The target is a cAMP-binding protein from the Vibrionaceae. Its site is a largely helical surface, with a strand and loops alongside, that mixes hydrophobic side chains with acidic and basic ones. The binder was an antibody Fv, and residues are numbered sequentially along each chain.

Target sequence: MKEALDHFLQQLGATSEQAHHISEQAKLLELPTRHILLNQGEYSEHCFFLLDGICHACYLTEDGNQFSKEFYWDQDVLLGFESLITHQASPFLLETLSACQLLSLPIQLLQEWREQNNPLYIKLVERQLIYKEQKERFMLMHTPEERFKLFSENFPALLERITDYQLASYLGISPISLSRIKKRINEK

Starting heavy and light chains: VH: EVQLVQSGAEVKKPGSSVKVSCKASGGFVFLAVVSWVRQAPGQGLEWMGVIIVVLGETNYAQKFQGRVTITADESTSTAYMELSSLRSEDTAVYYCARGPGGWNIGYIQYWGQGTLVTVSS VL: NFMLTQPHSVSESPGKTVTISCTRSSGSIRSSYVQWYQQRPGSAPTTVIYEDNRRPSGVPDRFSGSIDSSSNSASLTISGLKTEDEADYYCQSFDYSASEMVFGGGTKLTVL

Folding the sequences together gives this model.
């Protein structure tokens, strides 16, 4: 179970001793689908390493609508970087979309890394920055139909495990537009 | 549908090097992960290494450390595997293989057609 | 470091069900996902099961994957066996301590 976290930390640049020390602090969580890991408007006490399953981050409106901004699966870190950096409550909700196994770590670990300019924190931030830049380019440089095709080709497992509503939100289009795109692709 | 198209078959002499290319038709999206796997005639599959393309980060199987170099060129959506100091035992079909997008280096979704490398004197 | 052990060969008649096992030598089979690849003679492998029990688009639902923690093994089950299923089958998992993919030795499926 903690072997995956040890490996991840060593890929970020931790020594085996550092990785083991951090992983010993982790707690295993086995959670059902639709379990809320962090409510919008709450201060996070934990970050998570996803061993198995799918999670999403989403924004909730006053009307109760959800807008998925990000999906997480296997070997990904679930962390509210904005809240960590600004010391503000979370602008989004984190929720399981399947039965999940996660490792929970106290957020103070990351706060200390940031305060001390720990290379592990810097590497995490750089990975997140690169991912966000690629997603922004994806959204700006492609039509809605192209975005759906590229997503479907690159994330087939995720495509089958999320709703069309969640996918449309992630792709920055309406559910009606997504339905029409799917219909057009099937008619060819 | 991602297609991985590899360079053609090669015949090499012992002691030389080979560099096999692998082009992804859909381009690289969201931190593409590319593995190289080989198969000697009549044998099973053997993992050689992996690259996280955007970071240039690699992991090599211990058996190939010091002889294998995996690289990638994002602008052409092409990954490369170079194996040096070739021996007759390196005669195999070499496959490139693409992971499921994101950071996961643990499994394969798409396979290239394979490149036969024959090492003979 | 662990190994994945598969039977060398299995055979079964068309229309029947076959199960191919994949046993992990050390550590838990559940510590990493198990994949299954099909390789027809002269062809590249294709992925038929990923993440223990999921099928890529285009793989028939008569292919299924499962995990048995008590025997520390994974299984590929093919029901309604067809002659086109005759191939070599490999299981695969990831060894986090060695940072390597581990393949089983392969199983030749013959459809009689």
């Amino acid at each position: 179970m903690k072997e995956a976290l040890d490996h991840f930390l060593q890929q970020l640049g931790a020594t085996s001793e550092q990785a083991h020390h951090i992983s010993e602090q982790a707690k295993l969580l086995e959670l059902p689908t639709r379990h809320i890991l962090l409510n919008q408007g709450e201060y996070s006490e934990h970050c998570f390493f996803l061993l198995d399953g799918i999670c999403h981050a989403c924004y909730l409106t006053e009307d109760g609508n959800q807008f998925s901004k990000e999906f997480y699966w296997d070997q990904d870190v679930l962390l509210g970087f904005e809240s960590l950096i600004t010391h503000q409550a979370s602008p989004f909700l984190l929720e399981t979309l399947s039965a999940c196994q996660l490792l929970s770590l106290p957020i103070q670990l990351l706060q200390e890394w940031r305060e001390q300019n720990n290379p592990l924190y810097i590497k995490l931030v750089e990975r997140q920055l690169i991912y966000k830049e690629q997603k922004e380019r994806f959204m700006l440089m492609h039509t809605p139909e192209e975005r759906f095709k590229l997503f479907s080709e690159n994330f087939p497992a995720l495509l089958e495990r999320i709703t069309d509503y969640q996918l449309a939100s992630y792709l920055g289009i309406s559910p009606i537009s997504l339905s029409r795109i799917k219909k057009r692709i099937n008619e060819k | 549908e991602v297609q991985l198209v590899q360079s053609g078959a090669e015949v090499k002499k012992p002691g030389s090097s080979v560099k096999v290319s692998c082009k992804a038709s859909g381009g690289f999206v969201f931190l593409a992960v590319v593995s190289w796997v080989r198969q000697a005639p009549g044998q099973g599959l053997e993992w050689m290494g992996v690259i996280i393309v955007v970071l240039g980060e690699t992991n090599y199987a211990q058996k190939f450390q010091g002889r294998v170099t995996i690289t990638a060129d994002e602008s052409t959506s092409t990954a490369y595997m170079e194996l040096s100091s070739l021996r007759s035992e390196d005669t195999a079909v070499y496959y490139c293989a693409r992971g499921p997008g994101g950071w996961n280096i643990g499994y394969i979704q798409y396979w290239g057609q394979g490149t036969l490398v024959t090492v003979s004197s | 470091n662990f190994m994945l052990t598969q039977p060398h060969s299995v055979s079964e008649s068309p229309g029947k069900t076959v199960t191919i096992s994949c046993t992990r030598s050390s550590g838990s089979i559940r510590s990493s996902y198990v994949q299954w690849y099909q390789q027809r003679p002269g062809s590249a492998p294709t992925t038929v099961i990923y993440e223990d029990n999921r099928r890529p688009s285009g793989v028939p639902d008569r292919f299924s994957g499962s995990i048995d923690s008590s025997s520390n093994s994974a299984s590929l089950t093919i029901s309604g066996l067809k002659t086109e299923d005759e191939a070599d089958y490999y299981c695969q998992s990831f060894d986090y301590s060695a940072s390597e993919m581990v393949f089983g030795g392969g199983t030749k499926l013959t459809v009689l």

All structures and outcomes here were computed, with no assay behind them. Each mutant was made from the best design so far and ranked against it.

## Mutant 1: heavy 54

Compared with the starting design, heavy p.Val54Glu was predicted to bind far worse. In CDR-H2, heavy Val54 had rested against target Ile130. The mutant could not be placed reliably, so its contacts were unknown, but a charge probably suited this hydrophobic spot poorly. Valine stayed.

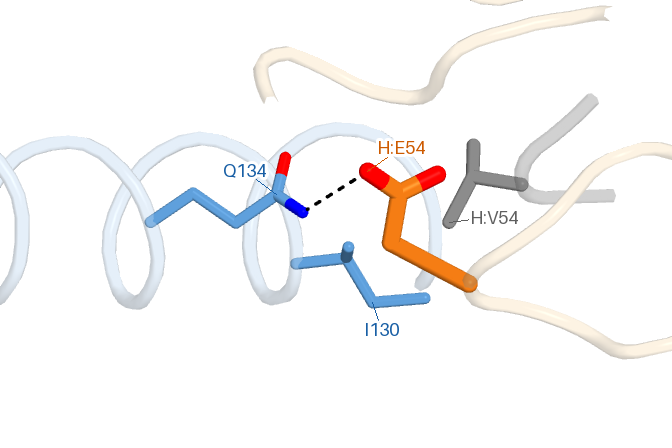
Heavy p.Val54Glu is shown with the old side chain in gray, the new one in orange, and target Ile130 and Gln134 in blue. Only one of the repeated predictions is pictured each time, with dashes for its possible hydrogen bonds; some don't hold up in repeat predictions, and the text doesn't count them.

## Mutant 2: light 96

The prediction for light p.Tyr96Asp was that binding went sharply down. In CDR-L3, the tyrosine had lain against target Glu3, Ala4 and His7 and hydrogen-bonded to target Gln75. No trustworthy pose emerged for the mutant. Aspartate presumably sacrificed the ring's packing and brought a like charge toward target Glu3. Tyrosine was retained.

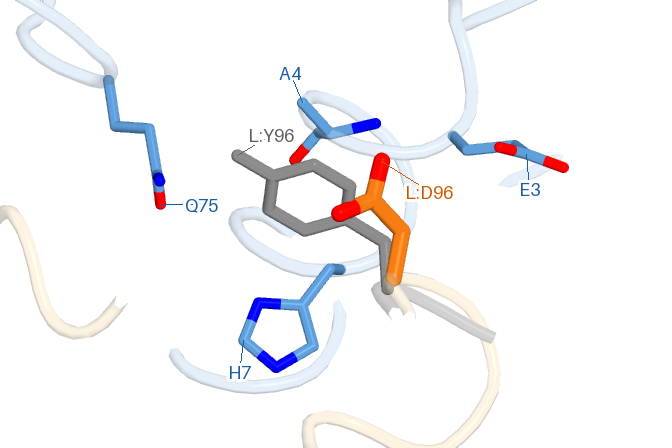
Light p.Tyr96Asp is overlaid on the earlier design's pose, beside target Glu3, Ala4, His7 and Gln75.

## Mutant 3: heavy 106

With heavy p.Gly106Arg, modelled binding improved greatly. The CDR-H3 glycine had made no consistent contact, whereas arginine reached target Gln75 and packed against it. The long side chain may have filled unused space, with a charge suited to the flanking target Asp74 and Asp76. The edit was carried forward.

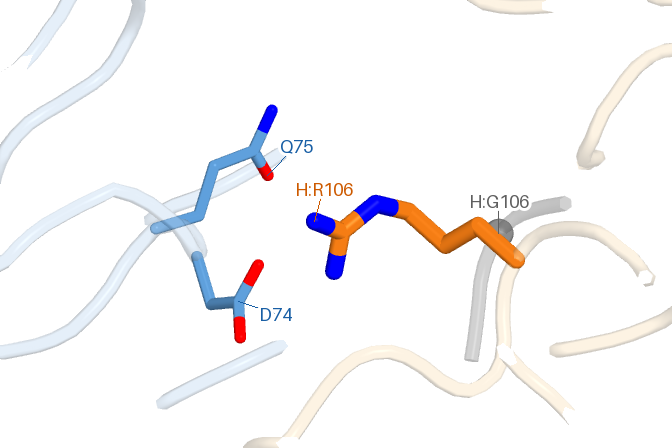
Heavy p.Gly106Arg is shown with target Asp74 and Gln75.

## Mutant 4: heavy 29

When heavy p.Val29Pro was introduced, predicted binding held steady. In CDR-H1, valine had touched target Leu150 and Asn154, and proline kept only the latter. Elsewhere, heavy Arg98 gained a hydrogen bond to the target Glu153 backbone and light Tyr96 settled against target Gln75, perhaps compensating. The edit was not kept.

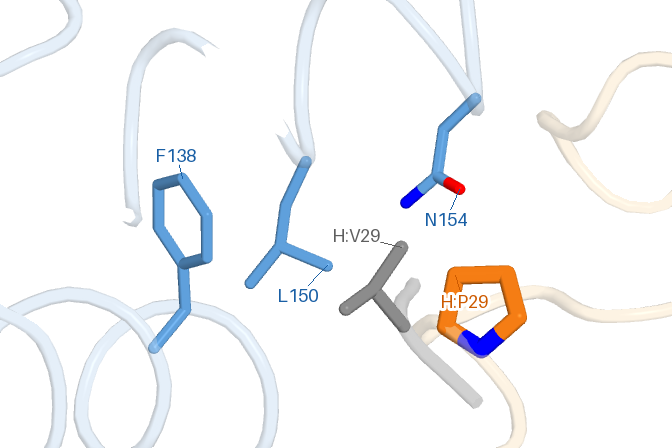
Heavy p.Val29Pro is shown with target Phe138, Leu150 and Asn154.

## Mutant 5: heavy 30

For heavy p.Phe30Tyr, expected binding was about the same. Either CDR-H1 ring nestled among target Tyr131, Gln134, Lys135, Phe138 and Phe155. The added hydroxyl hydrogen-bonded to target Tyr170, which may only have repaid the cost of taking it out of water. Phenylalanine stayed.

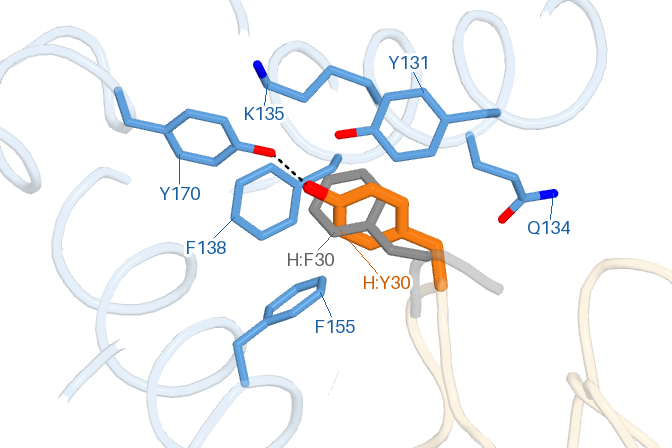
Heavy p.Phe30Tyr is shown with target Tyr131, Gln134, Lys135, Phe138, Phe155 and Tyr170.

## Mutant 6: light 54

The computed outcome of light p.Arg54Tyr was flat for binding. The CDR-L2 arginine had leaned on target Arg161 despite their like charges. Tyrosine kept that packing without the charge, suggesting that the repulsion had cost little. Heavy Gly101 gained a backbone hydrogen bond with target Asn154, while heavy Val29 lost its packing there. The edit was set aside.

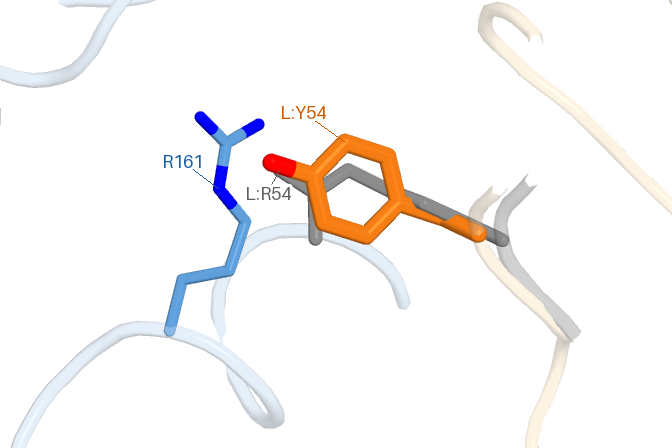
Light p.Arg54Tyr is shown with target Arg161.

## Mutant 7: light 33

Against the best design so far, light p.Tyr33Lys was predicted to bind better. In CDR-L1, the tyrosine's hydrogen bond to target Asp52 gave way to a salt bridge from lysine. Pairing the carboxylate with a full positive charge likely outweighed the loss of packing between heavy Phe30 and target Lys135. The edit was carried forward.

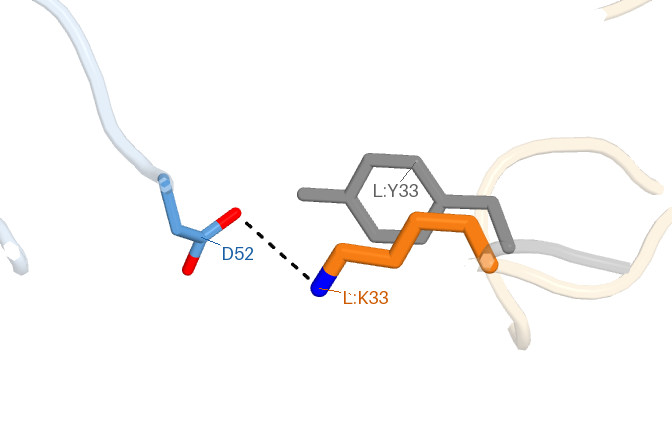
Light p.Tyr33Lys is shown with target Asp52.

## Mutant 8: heavy 100

The prediction for heavy p.Pro100Ala was that binding stayed flat. The CDR-H3 proline had only grazed target Asn154, Phe155 and Pro156, and alanine still brushed Asn154 and Pro156, so there was apparently little to lose. Heavy Arg106 gained a hydrogen bond to the target Asp74 backbone, without evident benefit. Proline stayed.

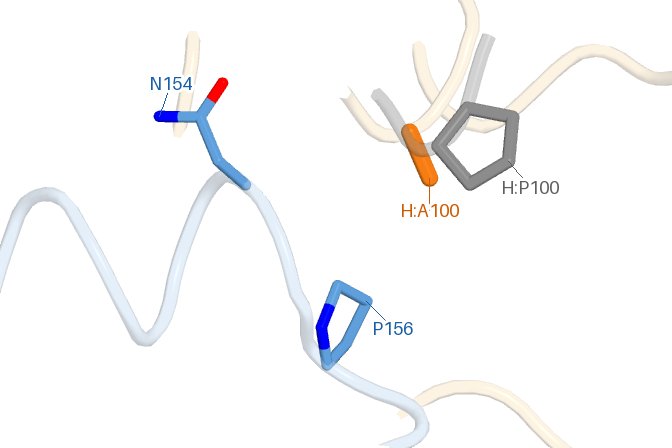
Heavy p.Pro100Ala is shown with target Asn154 and Pro156.

## Mutant 9: light 31

With light p.Ser31Asp, modelled binding held. The CDR-L1 serine had scarcely reached target Glu3. Aspartate put a like charge near it, and heavy Val29 lost its packing against target Asn154. Water may have screened the repulsion at so marginal a contact. The edit was dropped.

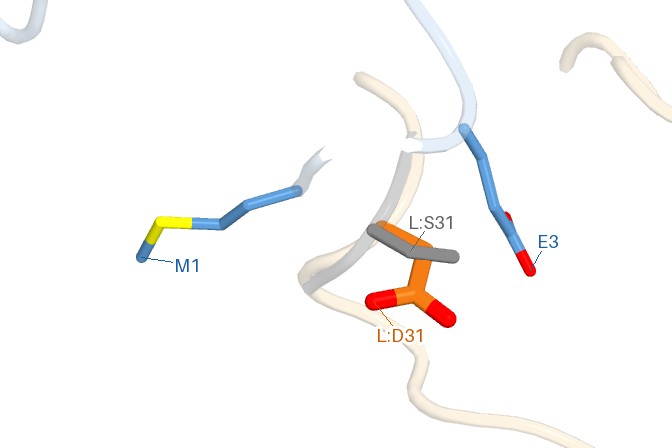
Light p.Ser31Asp is shown with target Met1 and Glu3.

## Mutant 10: light 55

When light p.Arg55Lys was introduced, predicted binding held steady. Both side chains made only glancing contact from CDR-L2 with target Glu160, so exchanging one positive residue for another probably changed little. Arginine remained.

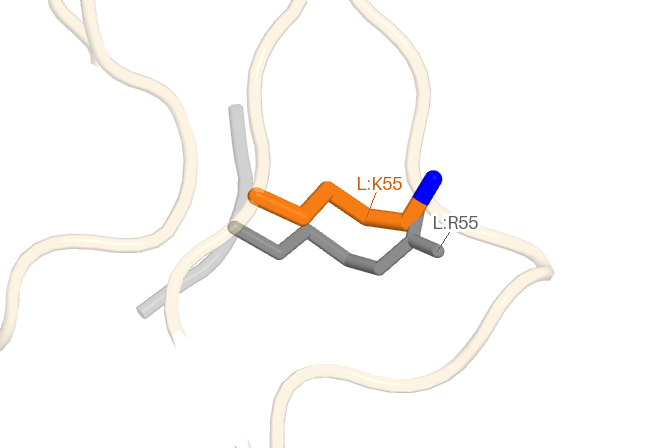
Light p.Arg55Lys is shown with no target residue near enough to draw.

## Mutant 11: heavy 109

For heavy p.Gln109Tyr, expected binding was higher. The CDR-H3 glutamine had rested on target Pro156. Tyrosine kept that contact and added a hydrogen bond to target Glu160, plausibly helping because aromatic rings pack well on proline and the hydroxyl can reach farther.

Elsewhere, heavy Phe30 regained target Lys135, the heavy Leu31 backbone hydrogen-bonded to target Gln134, and heavy Arg106 formed a salt bridge with target Asp74, while heavy Val29 eased off target Asn154. The benefit may therefore have been partly indirect. The edit was carried forward.

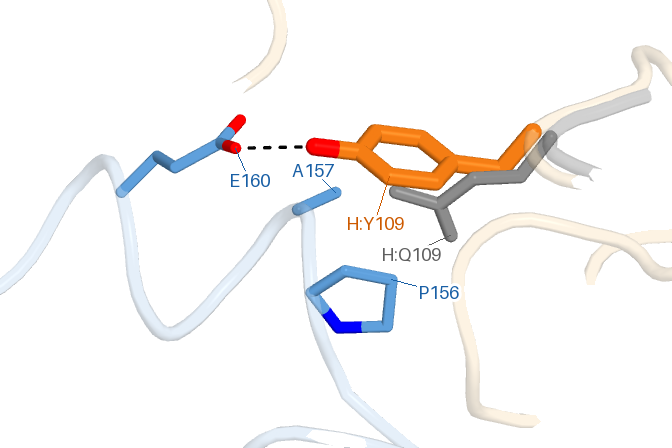
Heavy p.Gln109Tyr is shown with target Pro156, Ala157 and Glu160.

## Mutant 12: heavy 29

The computed outcome of heavy p.Val29Ile was neutral for binding. Valine by then only skimmed target Leu150 and Asn154, and the larger isoleucine packed against Leu150. Together with the proline result, this suggested a tolerant position that contributed little. Valine stayed.

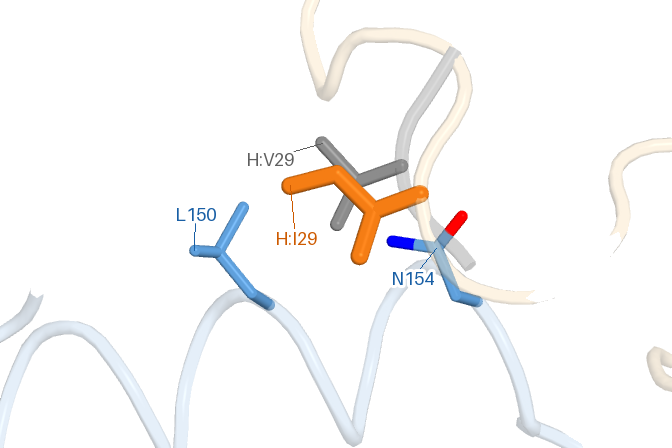
Heavy p.Val29Ile is shown with target Leu150 and Asn154.

## Mutant 13: heavy 104

Against the best design so far, heavy p.Asn104Arg was predicted to bind about equally well. The CDR-H3 asparagine had held target Asp74 through packing and hydrogen bonds. Arginine lay against target Trp73, hydrogen-bonded to the Asp74 backbone and formed a salt bridge with Asp76.

The backbones of heavy Gly26 and Phe30 gained hydrogen bonds to target Asn154 and Gln134, respectively, and heavy Val29 returned to target Asn154. However, heavy Arg106 lost its salt bridge with target Asp74, so gains and losses may have cancelled. Asparagine was retained.

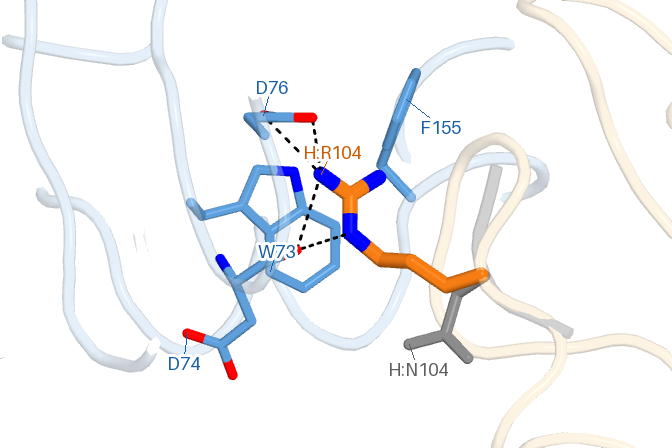
Heavy p.Asn104Arg is shown with target Trp73, Asp74, Asp76 and Phe155.

## Mutant 14: light 54

The prediction for light p.Arg54Phe was that binding stayed level. Like tyrosine, phenylalanine preserved the packing against target Arg161 and removed the like charge, again suggesting that this repulsion mattered little. The heavy Trp103 backbone also gained a hydrogen bond to target Asp74. The edit was not kept.

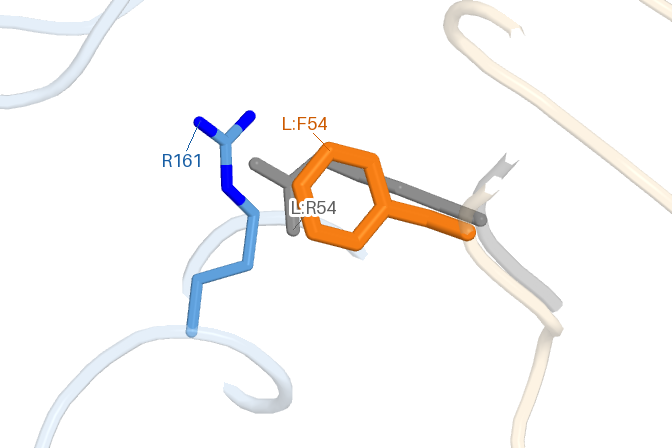
Light p.Arg54Phe is shown with target Arg161.

## What the predictions favored

The best design overall carried heavy p.Gly106Arg + p.Gln109Tyr and light p.Tyr33Lys, and was predicted to bind far better than the start.

Final heavy and light chains: VH: EVQLVQSGAEVKKPGSSVKVSCKASGGFVFLAVVSWVRQAPGQGLEWMGVIIVVLGETNYAQKFQGRVTITADESTSTAYMELSSLRSEDTAVYYCARGPGGWNIRYIYYWGQGTLVTVSS VL: NFMLTQPHSVSESPGKTVTISCTRSSGSIRSSKVQWYQQRPGSAPTTVIYEDNRRPSGVPDRFSGSIDSSSNSASLTISGLKTEDEADYYCQSFDYSASEMVFGGGTKLTVL

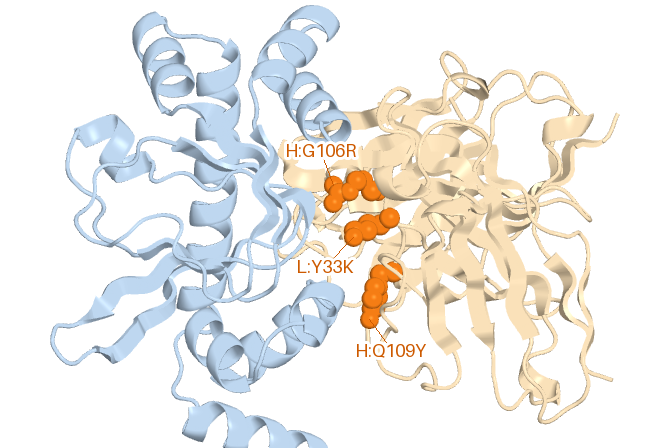
The whole final complex is shown with the target in pale blue, the binder in pale orange, and side chains that differ from the start as orange spheres.

The predictions favored long, positive side chains facing the target's acidic regions: lysine at light 33 for target Asp52, and arginine at heavy 106 for target Asp74 and Gln75. They also favored tyrosine where it could both pack and hydrogen-bond, at heavy 109 beside target Pro156 and Glu160, and at light 96 between the target's N-terminal helix and Gln75. Hydrophobic valine suited heavy 54 against target Ile130, and either aromatic ring tried served at heavy 30.

The edits to avoid were acidic replacements for the packing residues at heavy 54 and light 96. Little came of adjusting marginal contacts or removing the like charge at light 54, and an extra hydrogen bond or salt bridge did not by itself ensure better predicted binding.